Target, a GYD domain-containing protein from Methanotrichaceae: MKNYIMLTTLTEEGSRTVKNQPERILQVNKAVESWGAKIVGQYALFGPYDFLTLLQADDDMTILKIAAELGSRGTLKTMTLPAVTIDEFVKGISE

Starting minibinder: SLSKEEKKEKLKEIIKEMAEAFEKKYKEKVKNGELSDKVKANTDKALKDLKEAAENGDANKAFTAYEILSGFLGRFKDIFNRLDDVVNQ

Computed backbone of the complex, before any changes:
């Protein structure tokens, strides 16, 4: 399992949807998981991004397909970062 | 504006149309060999959920199924927008 951090910015359309029907976030999460990722955590943010989602998947192509599908809907844009845990980073640097 | 009963019946009609559209697209992709066994299993489950949502007028269940199915089969934006409009009345 590889780790990813997905930062999301809502478009104007996405912001209206979330304000009117915030449960749509959870419905989209179900789709993300059916497409092959595991949502480990998710947070609403202050600042230039609206959500942070911690994802795990077996390969990069799974995450790229998810990001492309989400971004194609006109409600959000994503920035996705591959990530390792701090424990993995410390171990790898210490070798 | 619609009564509660009229709204429920309109939801059932739109969700049924949505289920028919996705089922037609699903059958096309299966015939063309475009879906893996895992994708077929997930699509079957989501399509069953959508058909149940049509029977009950369950918009939230329909939206969840739509999100899943659209990733595998593509979007039906006009049908989605009509469902969304009724929900927001």
């Amino acid at each position: 399992m590889k780790n990813y951090i997905m930062l999301t910015t809502l478009t104007e359309e996405g912001s209206r949807t979330v304000k009117n029907q915030p449960e749509r976030i959870l419905q989209v999460n179900k789709a993300v998981e059916s497409w092959g990722a595991k949502i480990v955590g998710q947070y609403a943010l202050f600042g230039p991004y609206d959500f942070l989602t911690l994802l795990q998947a077996d390969d990069d192509m799974t995450i790229l397909k998810i990001a492309a599908e989400l971004g194609s809907r006109g409600t959000l844009k994503t920035m996705t970062l591959p990530a390792v845990t701090i424990d993995e980073f410390v171990k790898g640097i210490s070798e | 504006s619609l009564s509660k009963e009229e709204k429920k019946e309109k939801l059932k009609e739109i969700i049924k149309e949505m289920a028919e559209a996705f089922e037609k697209k699903y059958k096309e992709k299966v015939k063309n060999g475009e879906l893996s066994d895992k994708v077929k299993a997930n699509t079957d489950k989501a399509l069953k959920d959508l058909k149940e949502a049509a029977e009950n007028g369950d918009a939230n269940k329909a939206f969840t199924a739509y999100e899943i199915l659209s990733g595998f089969l593509g979007r039906f934006k006009d049908i989605f927008n009509r469902l969304d409009d009724v929900v927001n009345q």

All structures and binding effects described here are computed predictions, and none has been measured.

## Step 1: Positions 60, 67, 80 and 88

With Asn60Gln/Glu67Arg/Phe80Leu/Asn88Gln in the binder, predicted binding is greatly diminished, and no reliable pose emerges. Glu67, on binder helix 3, packs against target Gln27 and Val28 and forms a salt bridge with target Arg73. Arginine would put like charges together there, a plausible liability, though the other changes could also contribute.

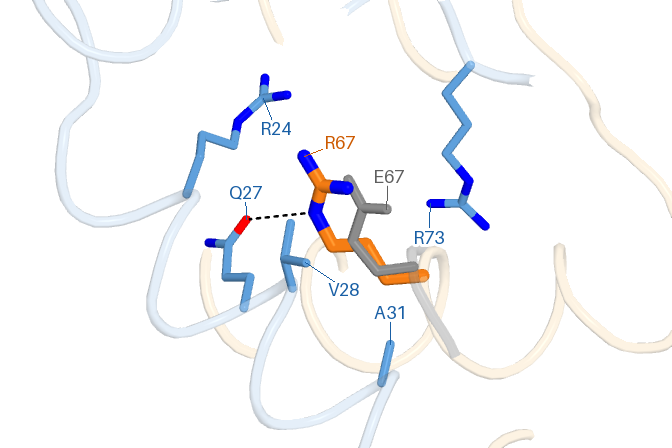
Glu67Arg beside target Arg24, Gln27, Val28 and Arg73, with the old side chain gray, the new one orange and the target's residues blue. Only one of the repeated predictions is pictured each time, with dashes for its possible hydrogen bonds; the text follows the consensus of the predictions, so the two can differ.

## Step 2: Positions 80 and 84

For Phe80Gln/Asp84Trp, modelled binding deteriorates sharply relative to the working design, still the starting sequence. Both helix 4 residues engage target Arg24, Phe80 by packing and Asp84 through a salt bridge. The variant has no dependable pose, perhaps because it gives up both the ring and the charge.

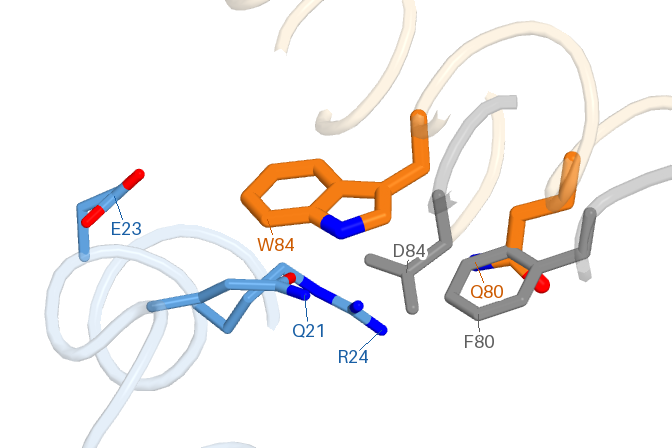
Asp84Trp and Phe80Gln with target Gln21, Glu23 and Arg24.

## Step 3: Positions 68 and 75

Ile68Met/Arg75Lys brings a steep decline in predicted affinity. Ile68 rests on target Ala31 and Ser34, while Arg75, in a binder loop, pairs with target Glu69. The replacements look conservative, yet the model cannot place the binder with confidence. Isoleucine's branched shape or arginine's broad charged tip may matter.

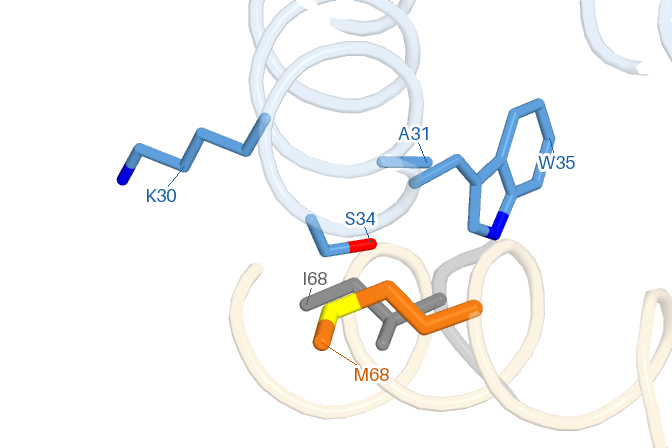
Ile68Met among target Lys30, Ala31, Ser34 and Trp35.

## Step 4: Positions 72 and 84

On Phe72Arg/Asp84Tyr, the computed verdict is strongly unfavorable, and the pose is uncertain. Phe72 packs on target Trp35, so arginine trades an aromatic partner for a flexible charge. Tyrosine meanwhile cannot keep the salt bridge from Asp84 to target Arg24. Either could be responsible.

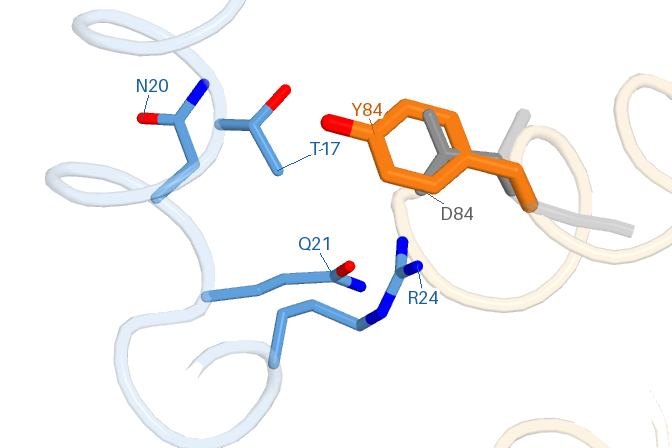
Asp84Tyr near target Thr17, Asn20, Gln21 and Arg24.

## Step 5: Positions 67 and 80

Glu67Met/Phe80Trp should come out behind the working design. Methionine keeps a long side chain but loses the charge that pairs with target Arg73, and tryptophan adds bulk beside target Arg24. Without a trustworthy pose, the cause stays open.

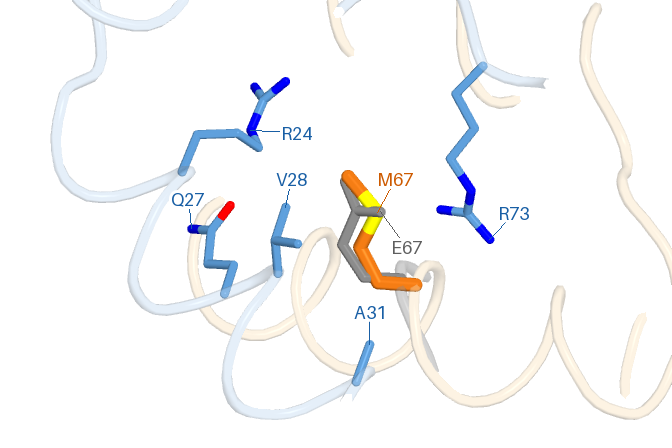
Glu67Met with target Arg24, Gln27, Val28 and Arg73.

## Step 6: Positions 67 and 87

With Glu67Asp/Val87Leu, predicted binding is diminished and the placement is again unreliable. Val87 only grazes target Gln21. Aspartate retains the charge at binder position 67 but is a carbon shorter, so it may struggle to cover target Val28 and still reach target Arg73.

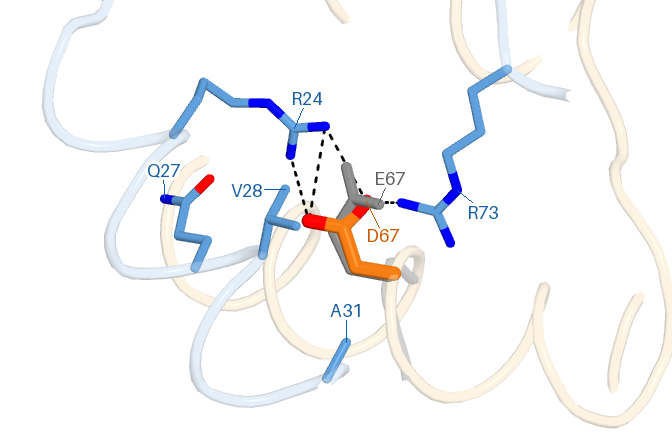
Glu67Asp with target Arg24, Gln27, Val28 and Arg73.

## Step 7: Positions 67 and 87

For Glu67Tyr/Val87Tyr, modelled binding improves, and this becomes the working design. Tyr67 gives up the salt bridge to target Arg73 but keeps the backbone hydrogen bond to it. It packs on target Arg24, Gln27 and Val28 and hydrogen-bonds to Arg24, suggesting that a broad ring with a polar tip suits this partly greasy patch. On helix 4, Tyr87 packs on target Gln21 and hydrogen-bonds to target Glu23, so either tyrosine could be helping.

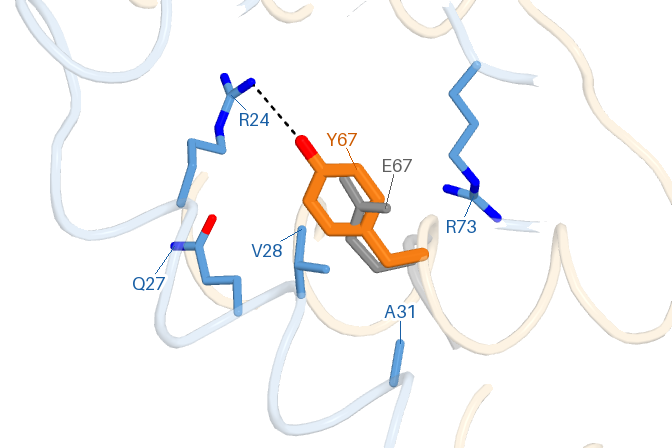
Glu67Tyr with target Arg24, Gln27, Val28 and Arg73.

## Step 8: Positions 71 and 84

Gly71Pro/Asp84Glu gives a decline in predicted affinity. Pro71, on helix 3, packs against target Trp35 and Glu69, which glycine hardly reaches. Glu84 keeps the salt bridge to target Arg24 and adds a hydrogen bond to target Gln21. Elsewhere, contacts shift both ways, and binder Ile68 loses its backbone hydrogen bond to target Trp35. These exchanges do not clearly explain the decline.

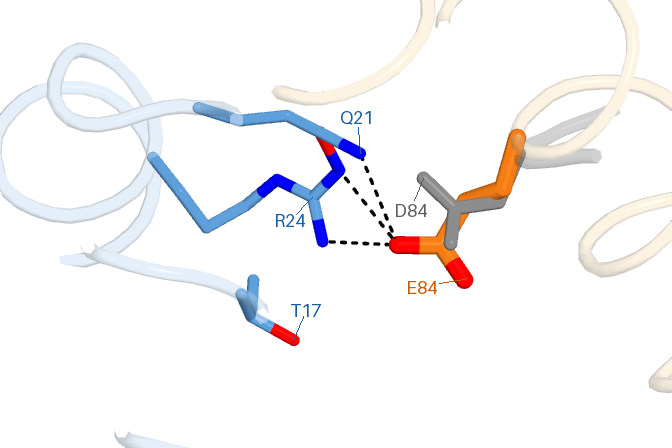
Asp84Glu with target Thr17, Gln21 and Arg24.

## Step 9: Positions 60, 63, 67 and 72

On Asn60Val/Phe63Gln/Tyr67Phe/Phe72Ile, the computed verdict is heavily unfavorable, with no credible pose. The changes remove the side chain that hydrogen-bonds to target Gln27, the Phe63 ring and Tyr67 hydroxyl facing target Arg24, and the ring against target Trp35. So much of helix 3 changes that no single loss can be blamed.

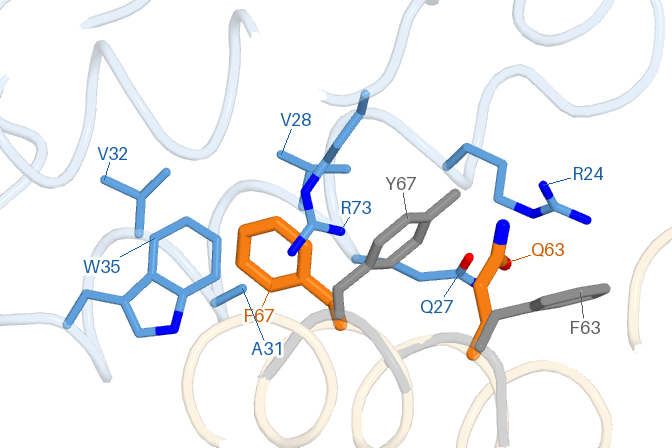
Tyr67Phe and Phe63Gln, laid onto the earlier design's pose, with target Arg24, Gln27, Val28 and Arg73.

## Step 10: Positions 87 and 88

Tyr87Val/Asn88Met should come out ahead of the working design, and it is carried forward. The restored Val87 still packs on target Gln21, though the hydrogen bond to target Glu23 goes. Met88 replaces a hydrogen bond to target Gln21 with packing on Asn20 and Gln21, and binder Phe72 gains contact with target Ser34. Close packing may serve this end of helix 4 better than polar bonds, and Tyr87 appears dispensable.

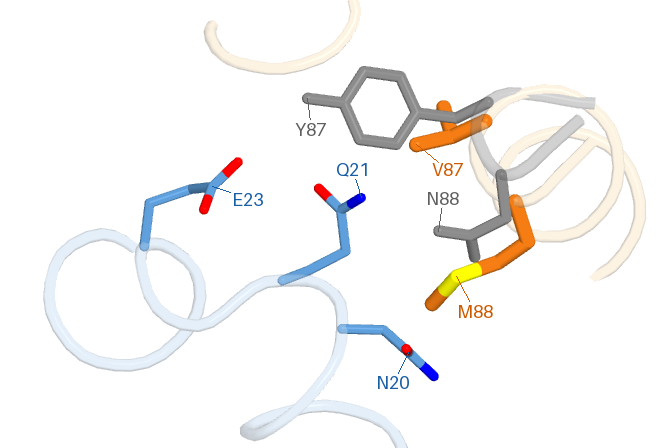
Asn88Met and Tyr87Val with target Asn20, Gln21 and Glu23.

## Step 11: Positions 71 and 88

With Gly71Pro/Met88Asn, predicted binding is roughly preserved, and the working design stays as it is. Proline again packs on target Trp35 and Glu69, while Asn88 swaps methionine's packing for the original hydrogen bond to target Gln21. A gain and a loss may cancel, or both effects may be small.

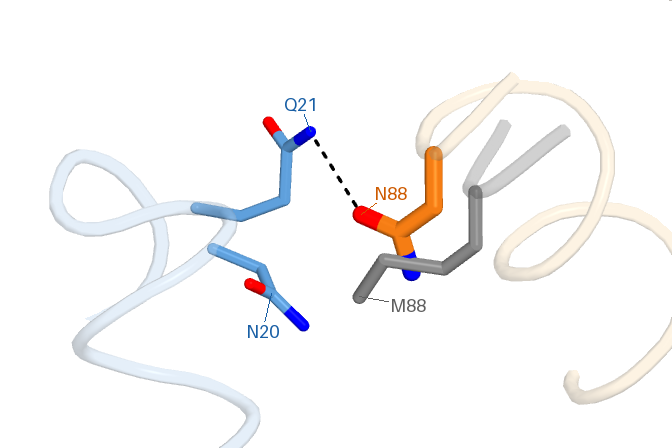
Met88Asn beside target Asn20 and Gln21.

## Step 12: Positions 69, 71, 84 and 86

For Leu69Met/Gly71Pro/Asp84His/Val86Leu, modelled binding improves, and all four changes enter the working design. Pro71 packs on target Trp35 and Glu69. His84 trades the salt bridge with target Arg24 for a hydrogen bond and also packs on target Thr17. Binder Phe63 and Tyr67 gain contacts, while Phe72 and Arg75 lose some.

Binder Met69 and Leu86 make no steady contact with the target, so any effect of theirs is presumably indirect. Proline has now appeared in variants predicted to be worse, level and better, so the credit belongs to the combination.

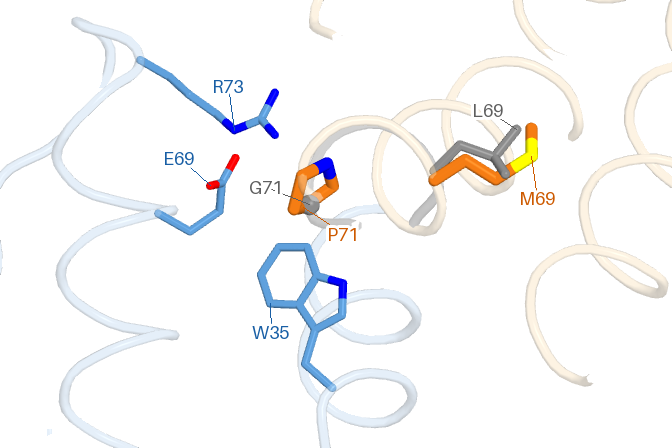
Gly71Pro and Leu69Met on the binder, with target Trp35, Glu69 and Arg73.

## Step 13: Positions 60 and 72

Asn60Gln/Phe72Gln produces a large fall in predicted affinity. Gln60 packs on target Glu23 in place of hydrogen-bonding to target Gln27, and binder Tyr67 loses its hydrogen bond to target Arg24. Gln72 makes no lasting contact where phenylalanine lay against target Trp35. That lost aromatic packing is a likely cost, though it is not isolated here.

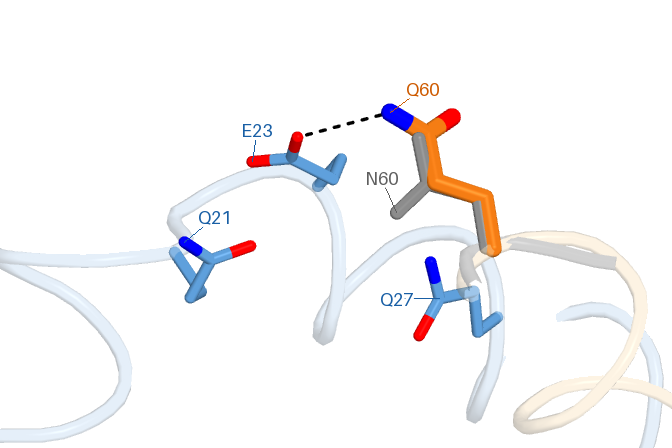
Asn60Gln with target Gln21, Glu23 and Gln27.

## Step 14: Positions 63, 70, 75 and 87

On Phe63Ala/Ser70Ala/Arg75Leu/Val87Ile, the computed verdict is very unfavorable, and no convincing pose is found. The alanines remove the ring on target Arg24 and Gln27 and the hydroxyl that bonds to target Arg73. Leucine cannot form the salt bridge to target Glu69, and isoleucine adds bulk beside target Gln21. The losses probably accumulate.

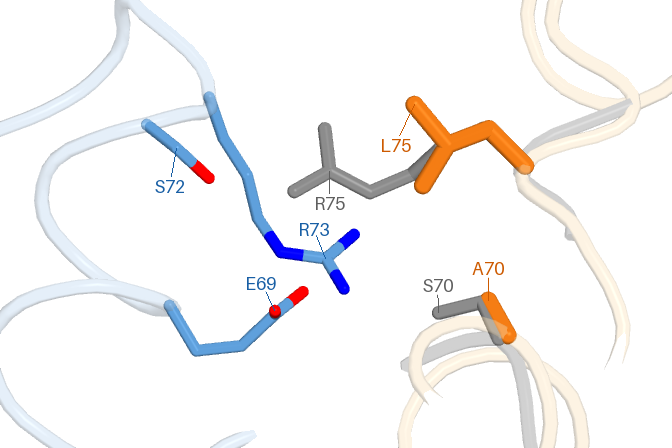
Arg75Leu and Ser70Ala, laid onto the earlier design's pose, with target Glu69, Ser72 and Arg73.

## Step 15: Positions 40 and 60

Lys40Arg/Asn60Gly should come out about level with the working design, and it is not kept. Binder position 40, on helix 2, has no steady target contact with either side chain. Gly60 gives up the hydrogen bond to target Gln27, which suggests that this bond contributes little.

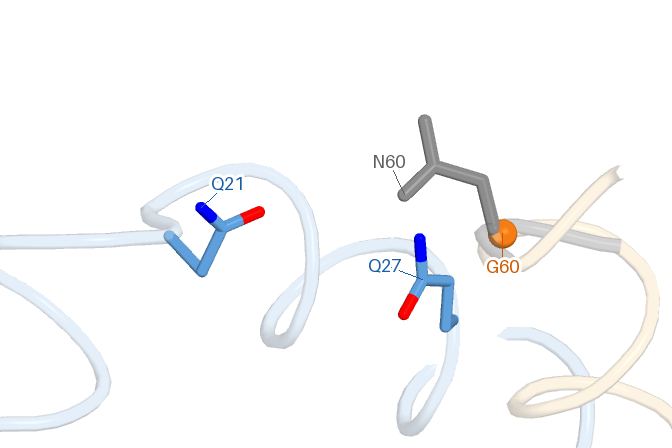
Asn60Gly near target Gln21 and Gln27.

## Step 16: Positions 63, 68, 80 and 88

With Phe63Gln/Ile68Ala/Phe80Leu/Met88Ala, predicted binding is severely diminished and the pose is unresolved. Phe80 by now only brushes target Arg24, but Phe63 covers target Arg24 and Gln27, Ile68 covers Ala31 and Ser34, and Met88 covers Thr17 and Asn20. Stripping nonpolar surface from all three patches plausibly leaves too little to seat the binder.

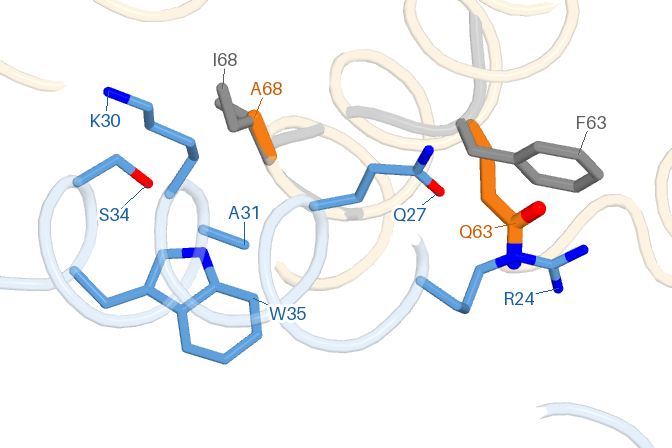
Phe63Gln and Ile68Ala, laid onto the earlier design's pose, with target Arg24, Gln27, Ala31 and Ser34.

## Step 17: Positions 63, 67, 80 and 84

For Phe63Met/Tyr67Gln/Phe80Asp/His84Ser, modelled binding deteriorates drastically, leaving no reliable placement. All four original residues are rings around target Arg24, whose long stem and flat tip suit aromatic neighbors. An aspartate offering a complementary charge apparently cannot make up for their loss.

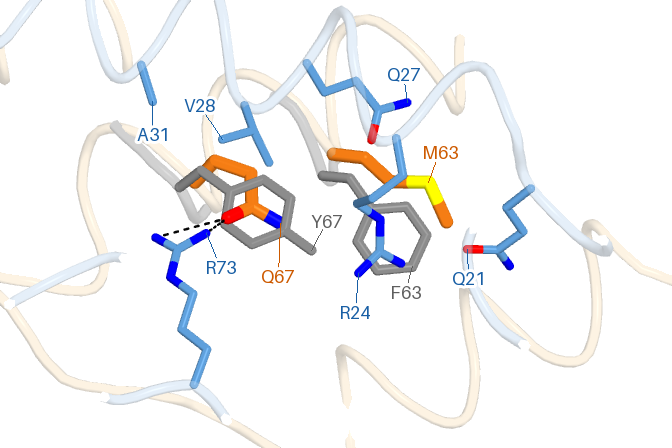
Tyr67Gln and Phe63Met with target Arg24, Gln27, Val28 and Arg73.

## Step 18: Positions 70 and 75

Ser70Glu/Arg75Tyr brings a decline in predicted affinity. Glu70 turns a hydrogen bond with target Arg73 into a salt bridge, but it also lies close to the like charge of target Glu69. Tyr75 scarcely reaches that glutamate, losing arginine's salt bridge to it and hydrogen bond to target Ser72. The new ion pair seems insufficient to offset the repulsion and lost contacts.

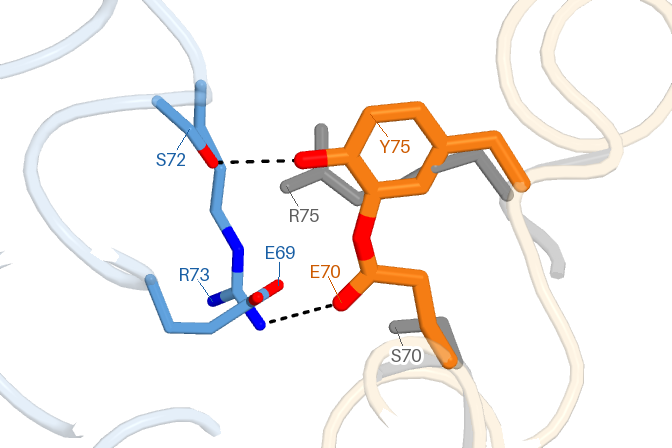
Arg75Tyr and Ser70Glu with target Glu69, Ser72 and Arg73.

## The final design

The best design overall comes from step 12 and carries Glu67Tyr/Leu69Met/Gly71Pro/Asp84His/Val86Leu/Asn88Met. It is predicted to bind far better than the start, with a confidently modelled interface.

Final sequence: SLSKEEKKEKLKEIIKEMAEAFEKKYKEKVKNGELSDKVKANTDKALKDLKEAAENGDANKAFTAYYIMSPFLGRFKDIFNRLHDLVMQ

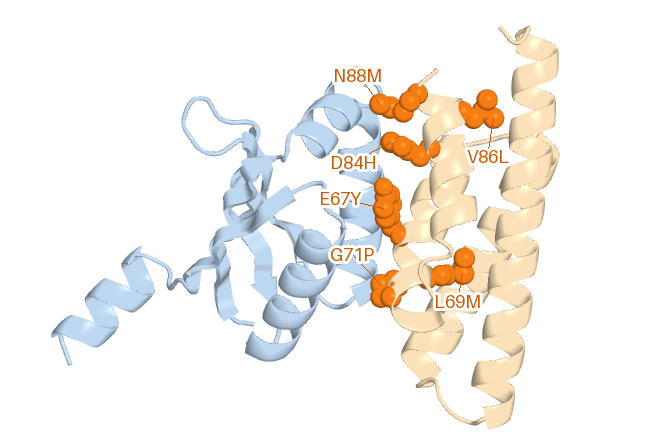
The whole final complex, with the target pale blue, the binder pale orange and the side chains that differ from the start as orange spheres.

## What the target wants

The predictions favor a binder whose helix 3 presents broad, well-fitted side chains. Phe63 and Tyr67 cover target Arg24 and Gln27, with the tyrosine also reaching target Val28 and Arg73 and hydrogen-bonding to Arg24. Branched Ile68 sits on target Ala31 and Ser34, and Phe72 lies against target Trp35, joined by Pro71 in the final combination.

Around that core, the favored design has a small hydroxyl at Ser70 for target Arg73 and a long positive side chain at Arg75 for target Glu69. On helix 4, His84, Val87 and Met88 pack along target Thr17, Asn20 and Gln21, with the histidine also bonding to target Arg24. Binder positions 40 and 60 seem less demanding, at least toward arginine and glycine respectively.

The predictions argue against shrinking the core side chains or making them strongly polar, replacing Arg75, and adding charges beside like charges on the target. Because every step combines changes, these preferences are inferences about sets of residues and remain uncertain for any one position.